# Fitting a nanobody to the strands and loops of a cupin domain

A binder at this site on a cupin domain protein faced a problem of mixed chemistry. Greasy side chains lay among hydroxyl groups on the strands, and a neighbouring loop placed acidic residues beside a proline. Covering such a surface means burying hydrocarbon without leaving polar groups short of partners.

Target sequence: MGTYNTAMQKAFLAGSDSDVHGLISKRTVELDGVAVTQVTFGVGARWSNDLKSYAGTELCELPHVAYVVSGTLAVRMADGAEESFPAGHVMLLPPGHDAWTVGDEPCVFIEFSRGNDYYAH

Starting nanobody, 119 residues: QVQLVESGGGLVQAGGTLKLSCAASGSISDFFFVAWYRQAPGKQRELVASILDGWPIIYADSVKGRFTISKDNAENTLYLRMNSLKPEDTAVYYCKAIRLRGLVSDDYWGQGTQVTVSS

Structure prediction before any mutation:
């Protein structure tokens, strides 16, 4: 009984407004409930330093599927497993992780999700 | 294809000032990340200062309060003003830029300019 959109949609991700938290920034567009986010980890950025206070958890509890455009992201899981994801890689990150920029250049990745269902209530 | 050319290096006494320039052959406003790096003899290259798209400017702790990075989009030039220079600032200074093109990035480096600070 509801309404659904049958038209094509588009958005310019790099032109959207930036939402900044310390050394981490995000540019998000939403198309019919799908969020596409360009995430930038600046040099020296770490989730536990820059986003933890906004998330309200000890570790990032968002599952991530993302493509790394530039730089390298390091990830540490709660169980101690660690991995690095350089440009060109697709990441599948389960909940319960910390992440940081590797080296002396920023890391940029594009993340796809179905809106904010995870954070809802 | 973008070329970056540094200038303004030289010999200066401790306490002095230098201004480095990095001229780009293309529009510097299109770069996602612009930065100055330096490499002293026998040391690894280190980030000195950077401007990331839409972010506060970042400085290495060793240069905060003494160095200022800026860019001039009309002149397509990145600058590093270095005040209160110390002998430990002696290094080759490199300009770097990163441009994002869809799902890839392009990295550009200058050839470097020597800065020597005598005591």
């Amino acid at each position: 009984m509801g309404t659904y959109n049958t038209a094509m949609q588009k958005a310019f991700l790099a032109g959207s407004d930036s939402d900044v938290h310390g050394l981490i920034s995000k540019r998000t567009v939403e198309l019919d409930g799908v969020a596409v986010t360009q995430v930038t980890f600046g040099v020296g950025a770490r989730w536990s330093n820059d986003l933890k206070s906004y998330a309200g958890t000890e570790l990032c509890e968002l599952p991530h599927v993302a493509y790394v455009v530039s730089g390298t992201l390091a990830v540490r899981m709660a169980d101690g497993a660690e991995e690095s994801f350089p440009a060109g890689h697709v990441m599948l990150l389960p909940p319960g992780h910390d992440a940081w920029t590797v080296g002396d250049e920023p890391c940029v990745f594009i993340e796809f999700s179905r809106g904010n269902d995870y954070y809802a209530h | 294809q973008v070329q970056l050319v540094e200038s303004g290096g030289g010999l200066v006494q401790a306490g002095g000032t230098l201004k480095l320039s990095c001229a780009a052959s293309g529009s510097i406003s299109d770069f996602f990340f612009v930065a100055w790096y330096r490499q002293a003899p026998g040391k690894q290259r280190e980030l000195v200062a950077s401007i990331l798209d839409g972010w506060p400017i970042i400085y290495a702790d060793s240069v905060k309060g003494r160095f200022t990075i800026s860019k001039d989009n009309a002149e397509n030039t990145l600058y590093l003003r270095m005040n209160s220079l110390k002998p430990e600032d002696t290094a080759v200074y490199y300009c770097k830029a990163i441009r994002l093109r869809g799902l890839v990035s392009d990295d550009y480096w200058g050839q470097g300019t020597q800065v020597t600070v005598s005591s």

Residues are numbered sequentially along each chain, without an antibody numbering scheme. All structures and binding effects described here came from computation, and none was measured in a laboratory. Each mutant carried one substitution in the nanobody and was compared with the running best, initially the starting design.

## 1. Phe33Leu

Phe33Leu, in CDR1, was predicted to weaken binding greatly. Phenylalanine had rested against the target's Pro106, whereas the mutant could not be placed reliably. Aromatic faces stack well on proline rings, an interaction that leucine cannot reproduce.

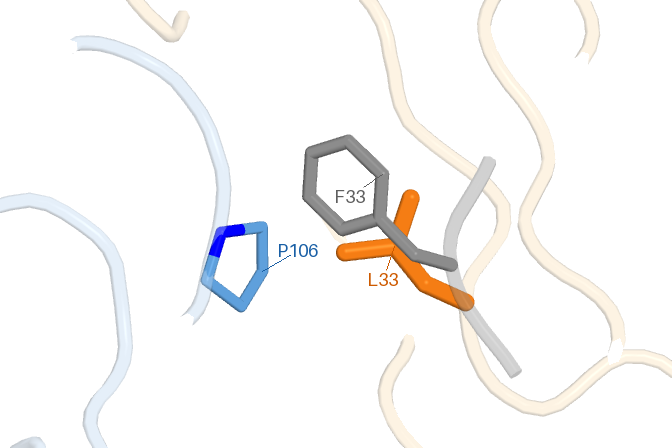
Phe33Leu beside the target's Pro106, with the old side chain gray, the new one orange and target residues blue. Throughout, dashed lines are the polar contacts of just the one model drawn; the text goes by what most predictions agree on, which may be fewer bonds.

## 2. Leu103Asn

A large loss of predicted binding followed Leu103Asn in CDR3. Leucine had lain against the target's Tyr67 and hydrogen-bonded to it through its backbone. Asparagine left the pose uncertain, perhaps because its polar amide was costly to bury there.

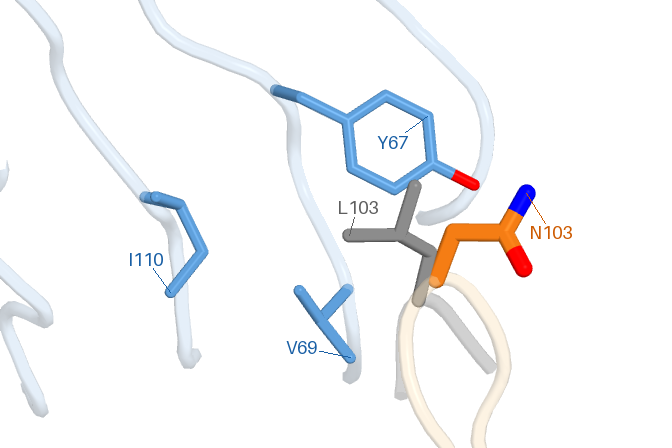
Leu103Asn with the target's Tyr67, Val69 and Ile110.

## 3. Asp53Tyr

Asp53Tyr, in CDR2, was predicted to weaken binding. Aspartate had formed a salt bridge with the target's Arg27, which the neutral tyrosine only grazed. Losing the charge pair was the likely cost.

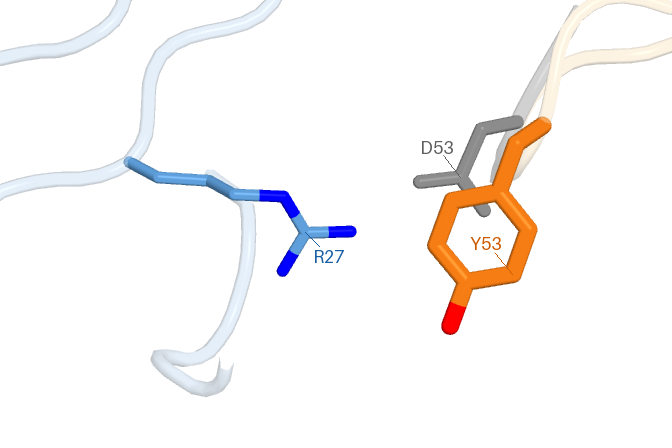
Asp53Tyr near the target's Arg27.

## 4. Leu100Tyr

With Leu100Tyr in CDR3, predicted binding weakened sharply. Leucine had made a hydrophobic contact with the target's Val108, but no dependable pose emerged for tyrosine. Its longer, rigid side chain may not have fitted.

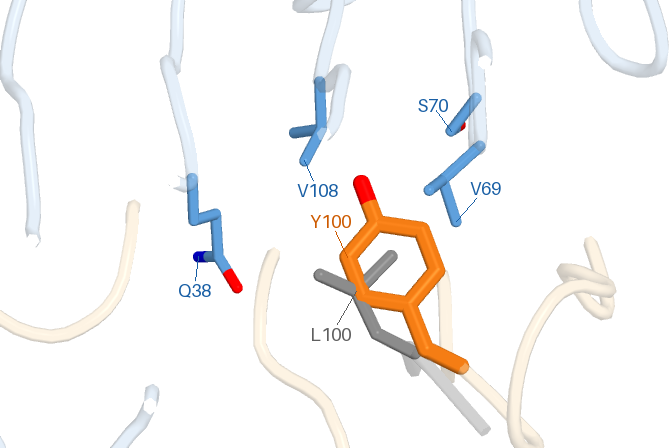
Leu100Tyr with the target's Gln38, Val69, Ser70 and Val108.

## 5. Leu103Val

Leu103Val was expected to weaken binding. Valine kept both the backbone hydrogen bond and the contact with the target's Tyr67, so the contacts did not explain the loss. Branching next to the backbone may have strained the loop.

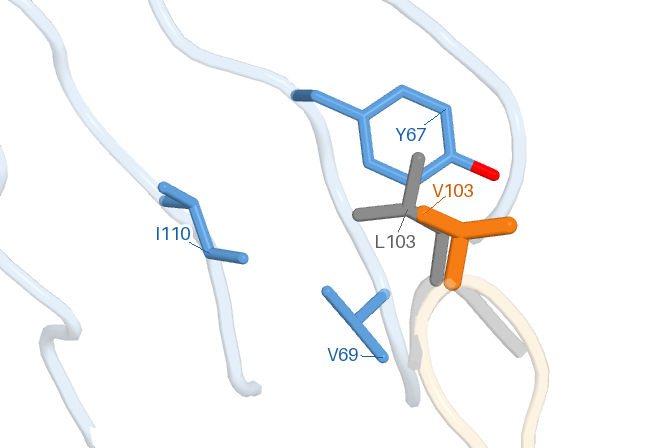
Leu103Val with the target's Tyr67, Val69 and Ile110.

## 6. Phe33Pro

Phe33Pro was predicted to weaken binding severely. The aromatic ring against the target's Pro106 was gone, and the binder's placement became unreliable. Proline also restricts the backbone and removes its amide hydrogen, which could have compounded the loss.

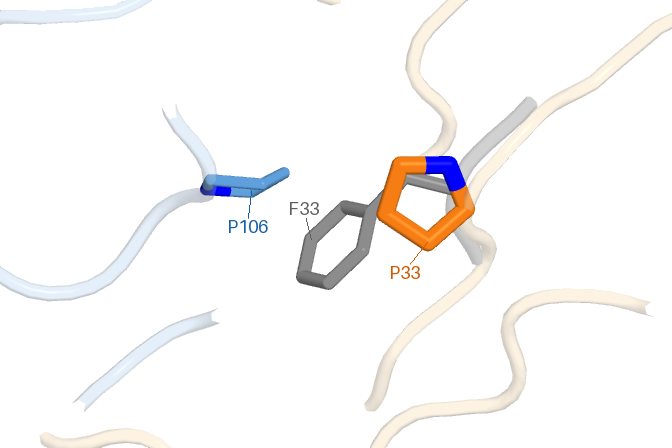
Phe33Pro laid onto the earlier design's pose, beside the target's Pro106.

## 7. Gly54Tyr

Predicted binding weakened with Gly54Tyr in CDR2. Glycine had only brushed the target's Val20, while tyrosine lay against Ser18, Ser25 and Arg27 and hydrogen-bonded to Ser25 and Thr40. The added contacts did not account for the outcome. Possibly the loop needed a backbone conformation that glycine adopts more easily.

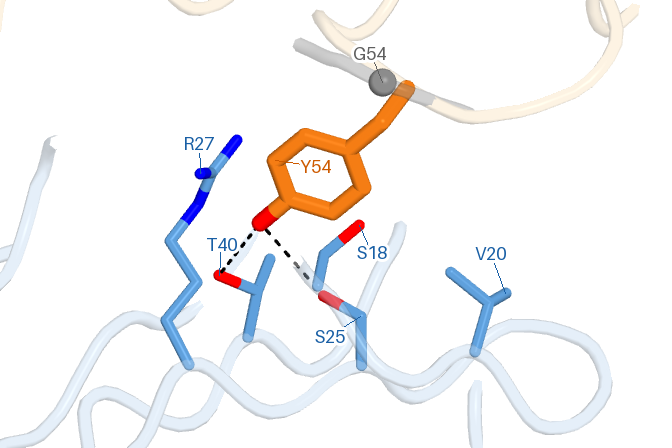
Gly54Tyr among the target's Ser18, Val20, Ser25, Arg27 and Thr40.

## 8. Phe33Trp

Phe33Trp was predicted to strengthen binding, and it became the running best. Tryptophan kept the contact with the target's Pro106 and extended to Glu105, suggesting that a broader aromatic face covered this loop better.

Elsewhere, the binder's Tyr37 moved its hydrogen bond from the backbone of the target's Asp104 to the side chain. The binder's Ile98 reached Glu105, and its Ser105 bonded to the Val69 backbone. Its Leu47 and Trp55 lost touch with the target's Val43 and Ile24, respectively.

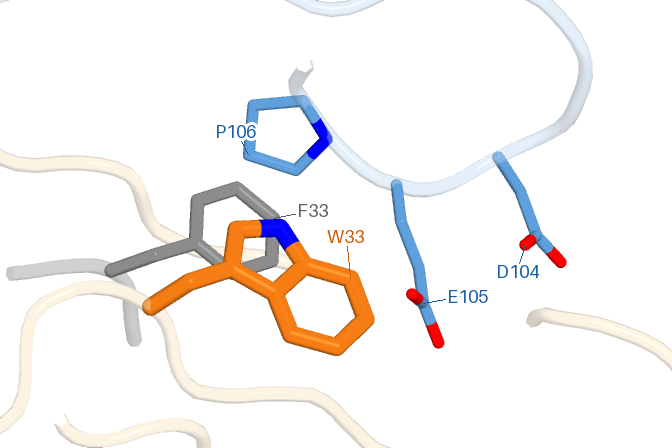
Phe33Trp beside the target's Asp104, Glu105 and Pro106.

## 9. Arg99Leu

Arg99Leu, in CDR3, left predicted binding essentially unchanged and was not kept. Neither side chain touched the target consistently, which probably explained why removing the charge mattered so little.

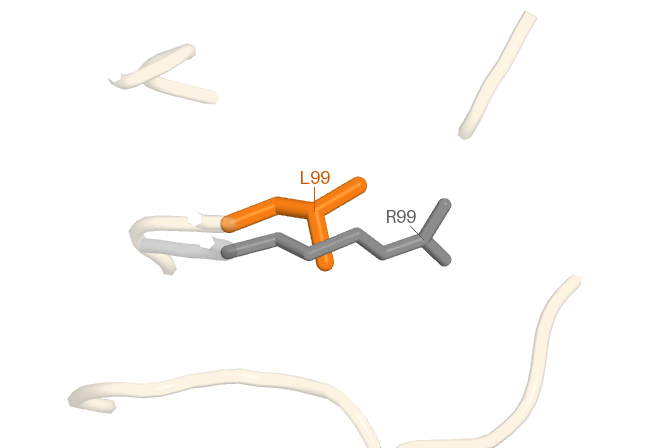
Arg99Leu, with no target residue close enough to be drawn.

## 10. Trp33Met

Trp33Met was predicted to weaken binding considerably. Methionine reached the target's Pro106 but no longer Glu105, and its flexible chain was presumably a poor substitute for a flat ring. The binder's Tyr37 returned to the Asp104 backbone, and its Trp55 lost a hydrogen bond to the target's Leu23 backbone. A new salt bridge from the binder's Arg45 to Asp104 did not compensate.

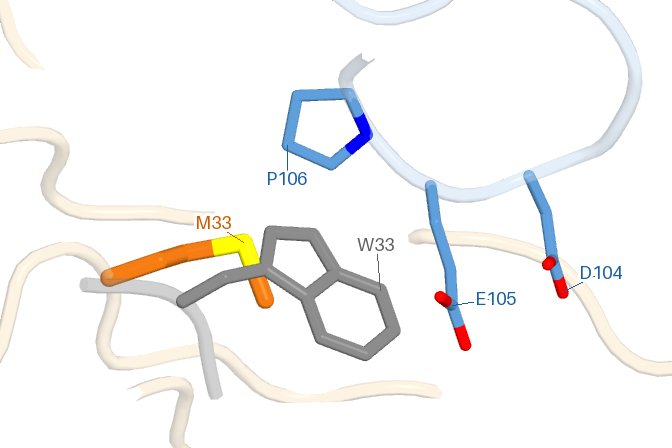
Trp33Met beside the target's Asp104, Glu105 and Pro106.

## 11. Trp55His

Trp55His, in CDR2, strengthened predicted binding and joined Trp33 in the running best. Like tryptophan, histidine hydrogen-bonded to the target's Leu23 backbone and touched Leu23 and Ser25. It gave up Thr40 and Gly42, but gained contact with Ile24 and a hydrogen bond to Ser25. A compact ring with a second nitrogen plausibly suited these polar groups better.

Meanwhile, the binder's Leu47 regained the target's Val43, and its Ser105 exchanged the hydrogen bond to Val69 for one to Ser70.

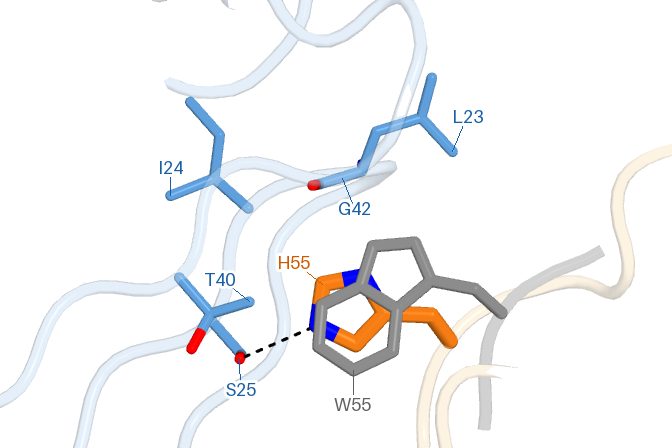
Trp55His with the target's Leu23, Ile24, Ser25, Thr40 and Gly42.

## 12. Leu103Ala

Leu103Ala made little difference to predicted binding, so leucine stayed. Alanine retained the backbone hydrogen bond and the contact with the target's Tyr67. Its tolerance argued against small size as valine's problem, although valine had been tested before the substitutions at 33 and 55.

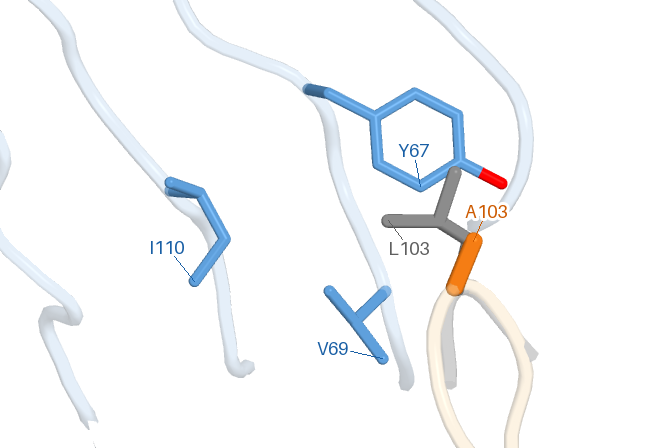
Leu103Ala with the target's Tyr67, Val69 and Ile110.

## 13. Leu103Phe

Predicted binding held about level with Leu103Phe, which was not carried forward. Phenylalanine preserved the interactions with the target's Tyr67 and also reached Ile110. The extra hydrophobic contact brought no evident benefit, suggesting that bulk mattered little here.

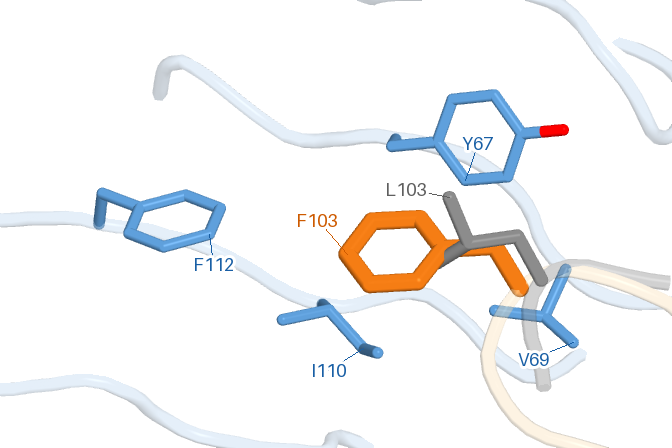
Leu103Phe with the target's Tyr67, Val69, Ile110 and Phe112.

## 14. Leu100Arg

Leu100Arg was predicted to weaken binding markedly. Arginine still touched the target's Val108, added Val69 and hydrogen-bonded to Gln38. However, the binder's Leu103 lost its backbone bond to Tyr67, and its Ser105 came away from Ser70. Like tyrosine, arginine may have been too long or too polar, here apparently displacing the neighbouring stretch of CDR3.

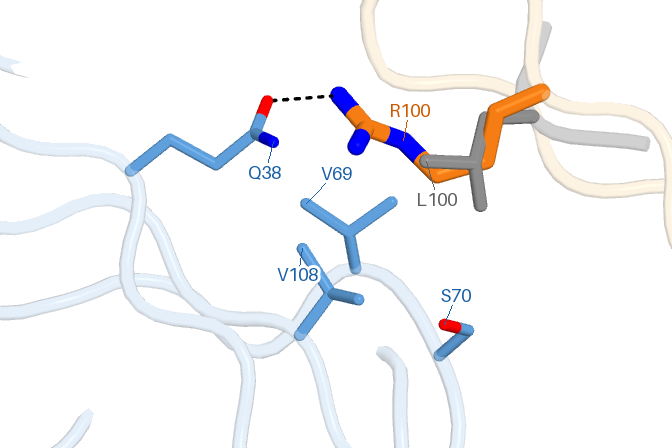
Leu100Arg with the target's Gln38, Val69, Ser70 and Val108.

## 15. Trp33Leu

Trp33Leu weakened binding in the prediction. Leucine held the target's Pro106 but not Glu105. The binder's Phe32 also left Pro106, and hydrogen bonds from its Tyr37 to Asp104 and its Ser105 to Ser70 disappeared. A restored salt bridge from its Asp53 to Arg27 and a contact from its His55 to Thr40 were not enough. Again, an aliphatic side chain seemed unable to replace the aromatic face.

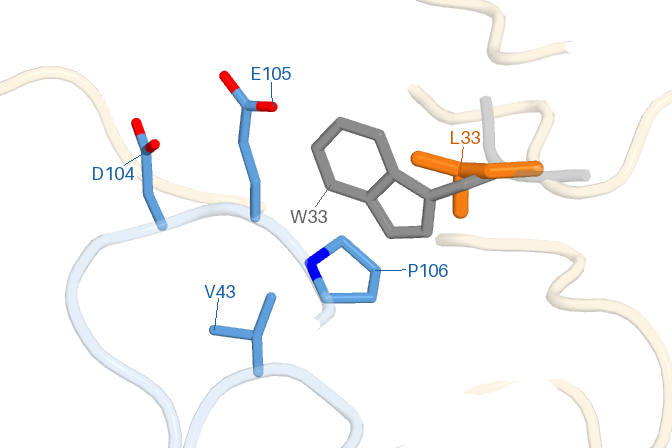
Trp33Leu with the target's Val43, Asp104, Glu105 and Pro106.

## 16. Leu52Met

For Leu52Met in CDR2, predicted binding was about the same, and leucine was retained. Both side chains lay against the target's Thr40 and Pro106, consistent with their similar size and hydrophobicity. The binder's His55 traded side-chain contact with Leu23 for Thr40.

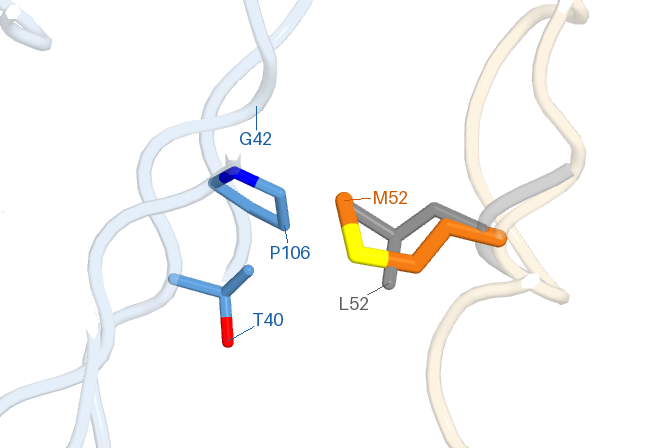
Leu52Met with the target's Thr40, Gly42 and Pro106.

## 17. Lys96Asn

Lys96Asn, in CDR3, was predicted to weaken binding drastically. Lysine had formed a salt bridge with the target's Glu105. The shorter, neutral asparagine made no lasting contact, and the binder adopted a different pose, suggesting that the charge pair had helped set its orientation.

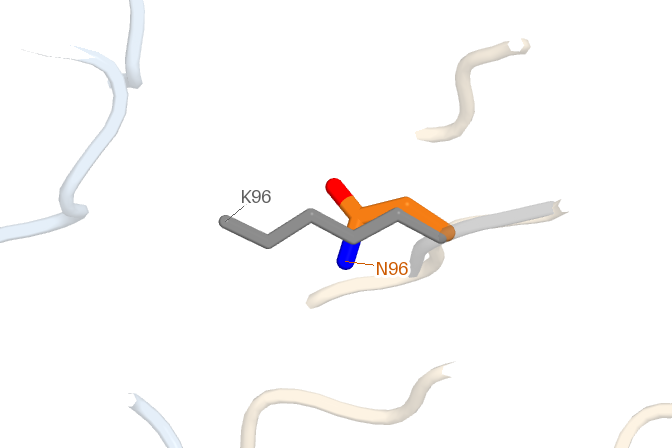
Lys96Asn, with the old binder laid onto the new pose and no target residue close enough to be drawn.

## What the target wants from a binder

The best design overall combined Phe33Trp and Trp55His. It was predicted to bind far more strongly than the starting nanobody, with a confidently modelled interface.

Final sequence: QVQLVESGGGLVQAGGTLKLSCAASGSISDFFWVAWYRQAPGKQRELVASILDGHPIIYADSVKGRFTISKDNAENTLYLRMNSLKPEDTAVYYCKAIRLRGLVSDDYWGQGTQVTVSS

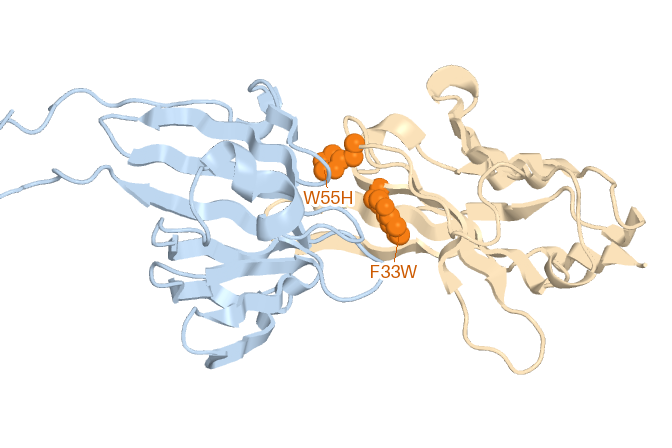
The final complex, with the target pale blue, the binder pale orange and the side chains of Trp33 and His55 as orange spheres.

At the target's acidic loop, the predictions favored a broad aromatic at binder position 33, ideally tryptophan, over Glu105 and Pro106, and a positively charged lysine at 96 to pair with Glu105. Along the strands, they favored histidine at 55 for hydrogen bonds to Leu23 and Ser25, and a compact hydrophobe such as leucine at 100 against Val108. The binder's Phe32, Tyr37, Leu47 and Ser105 also supported the interface but were never varied.

Position 103 bonded to the target's Tyr67 through its backbone and accepted leucine, alanine or phenylalanine. Position 52 took leucine or methionine, and 99 seemed indifferent to a swap of arginine for leucine.

The predictions disfavored non-aromatic residues at 33, long polar side chains at 100, asparagine or valine at 103, loss of the charge at 96, and tyrosine in place of Asp53 or Gly54. Additional contacts alone were a poor guide, since several substitutions made new ones without improving predicted binding.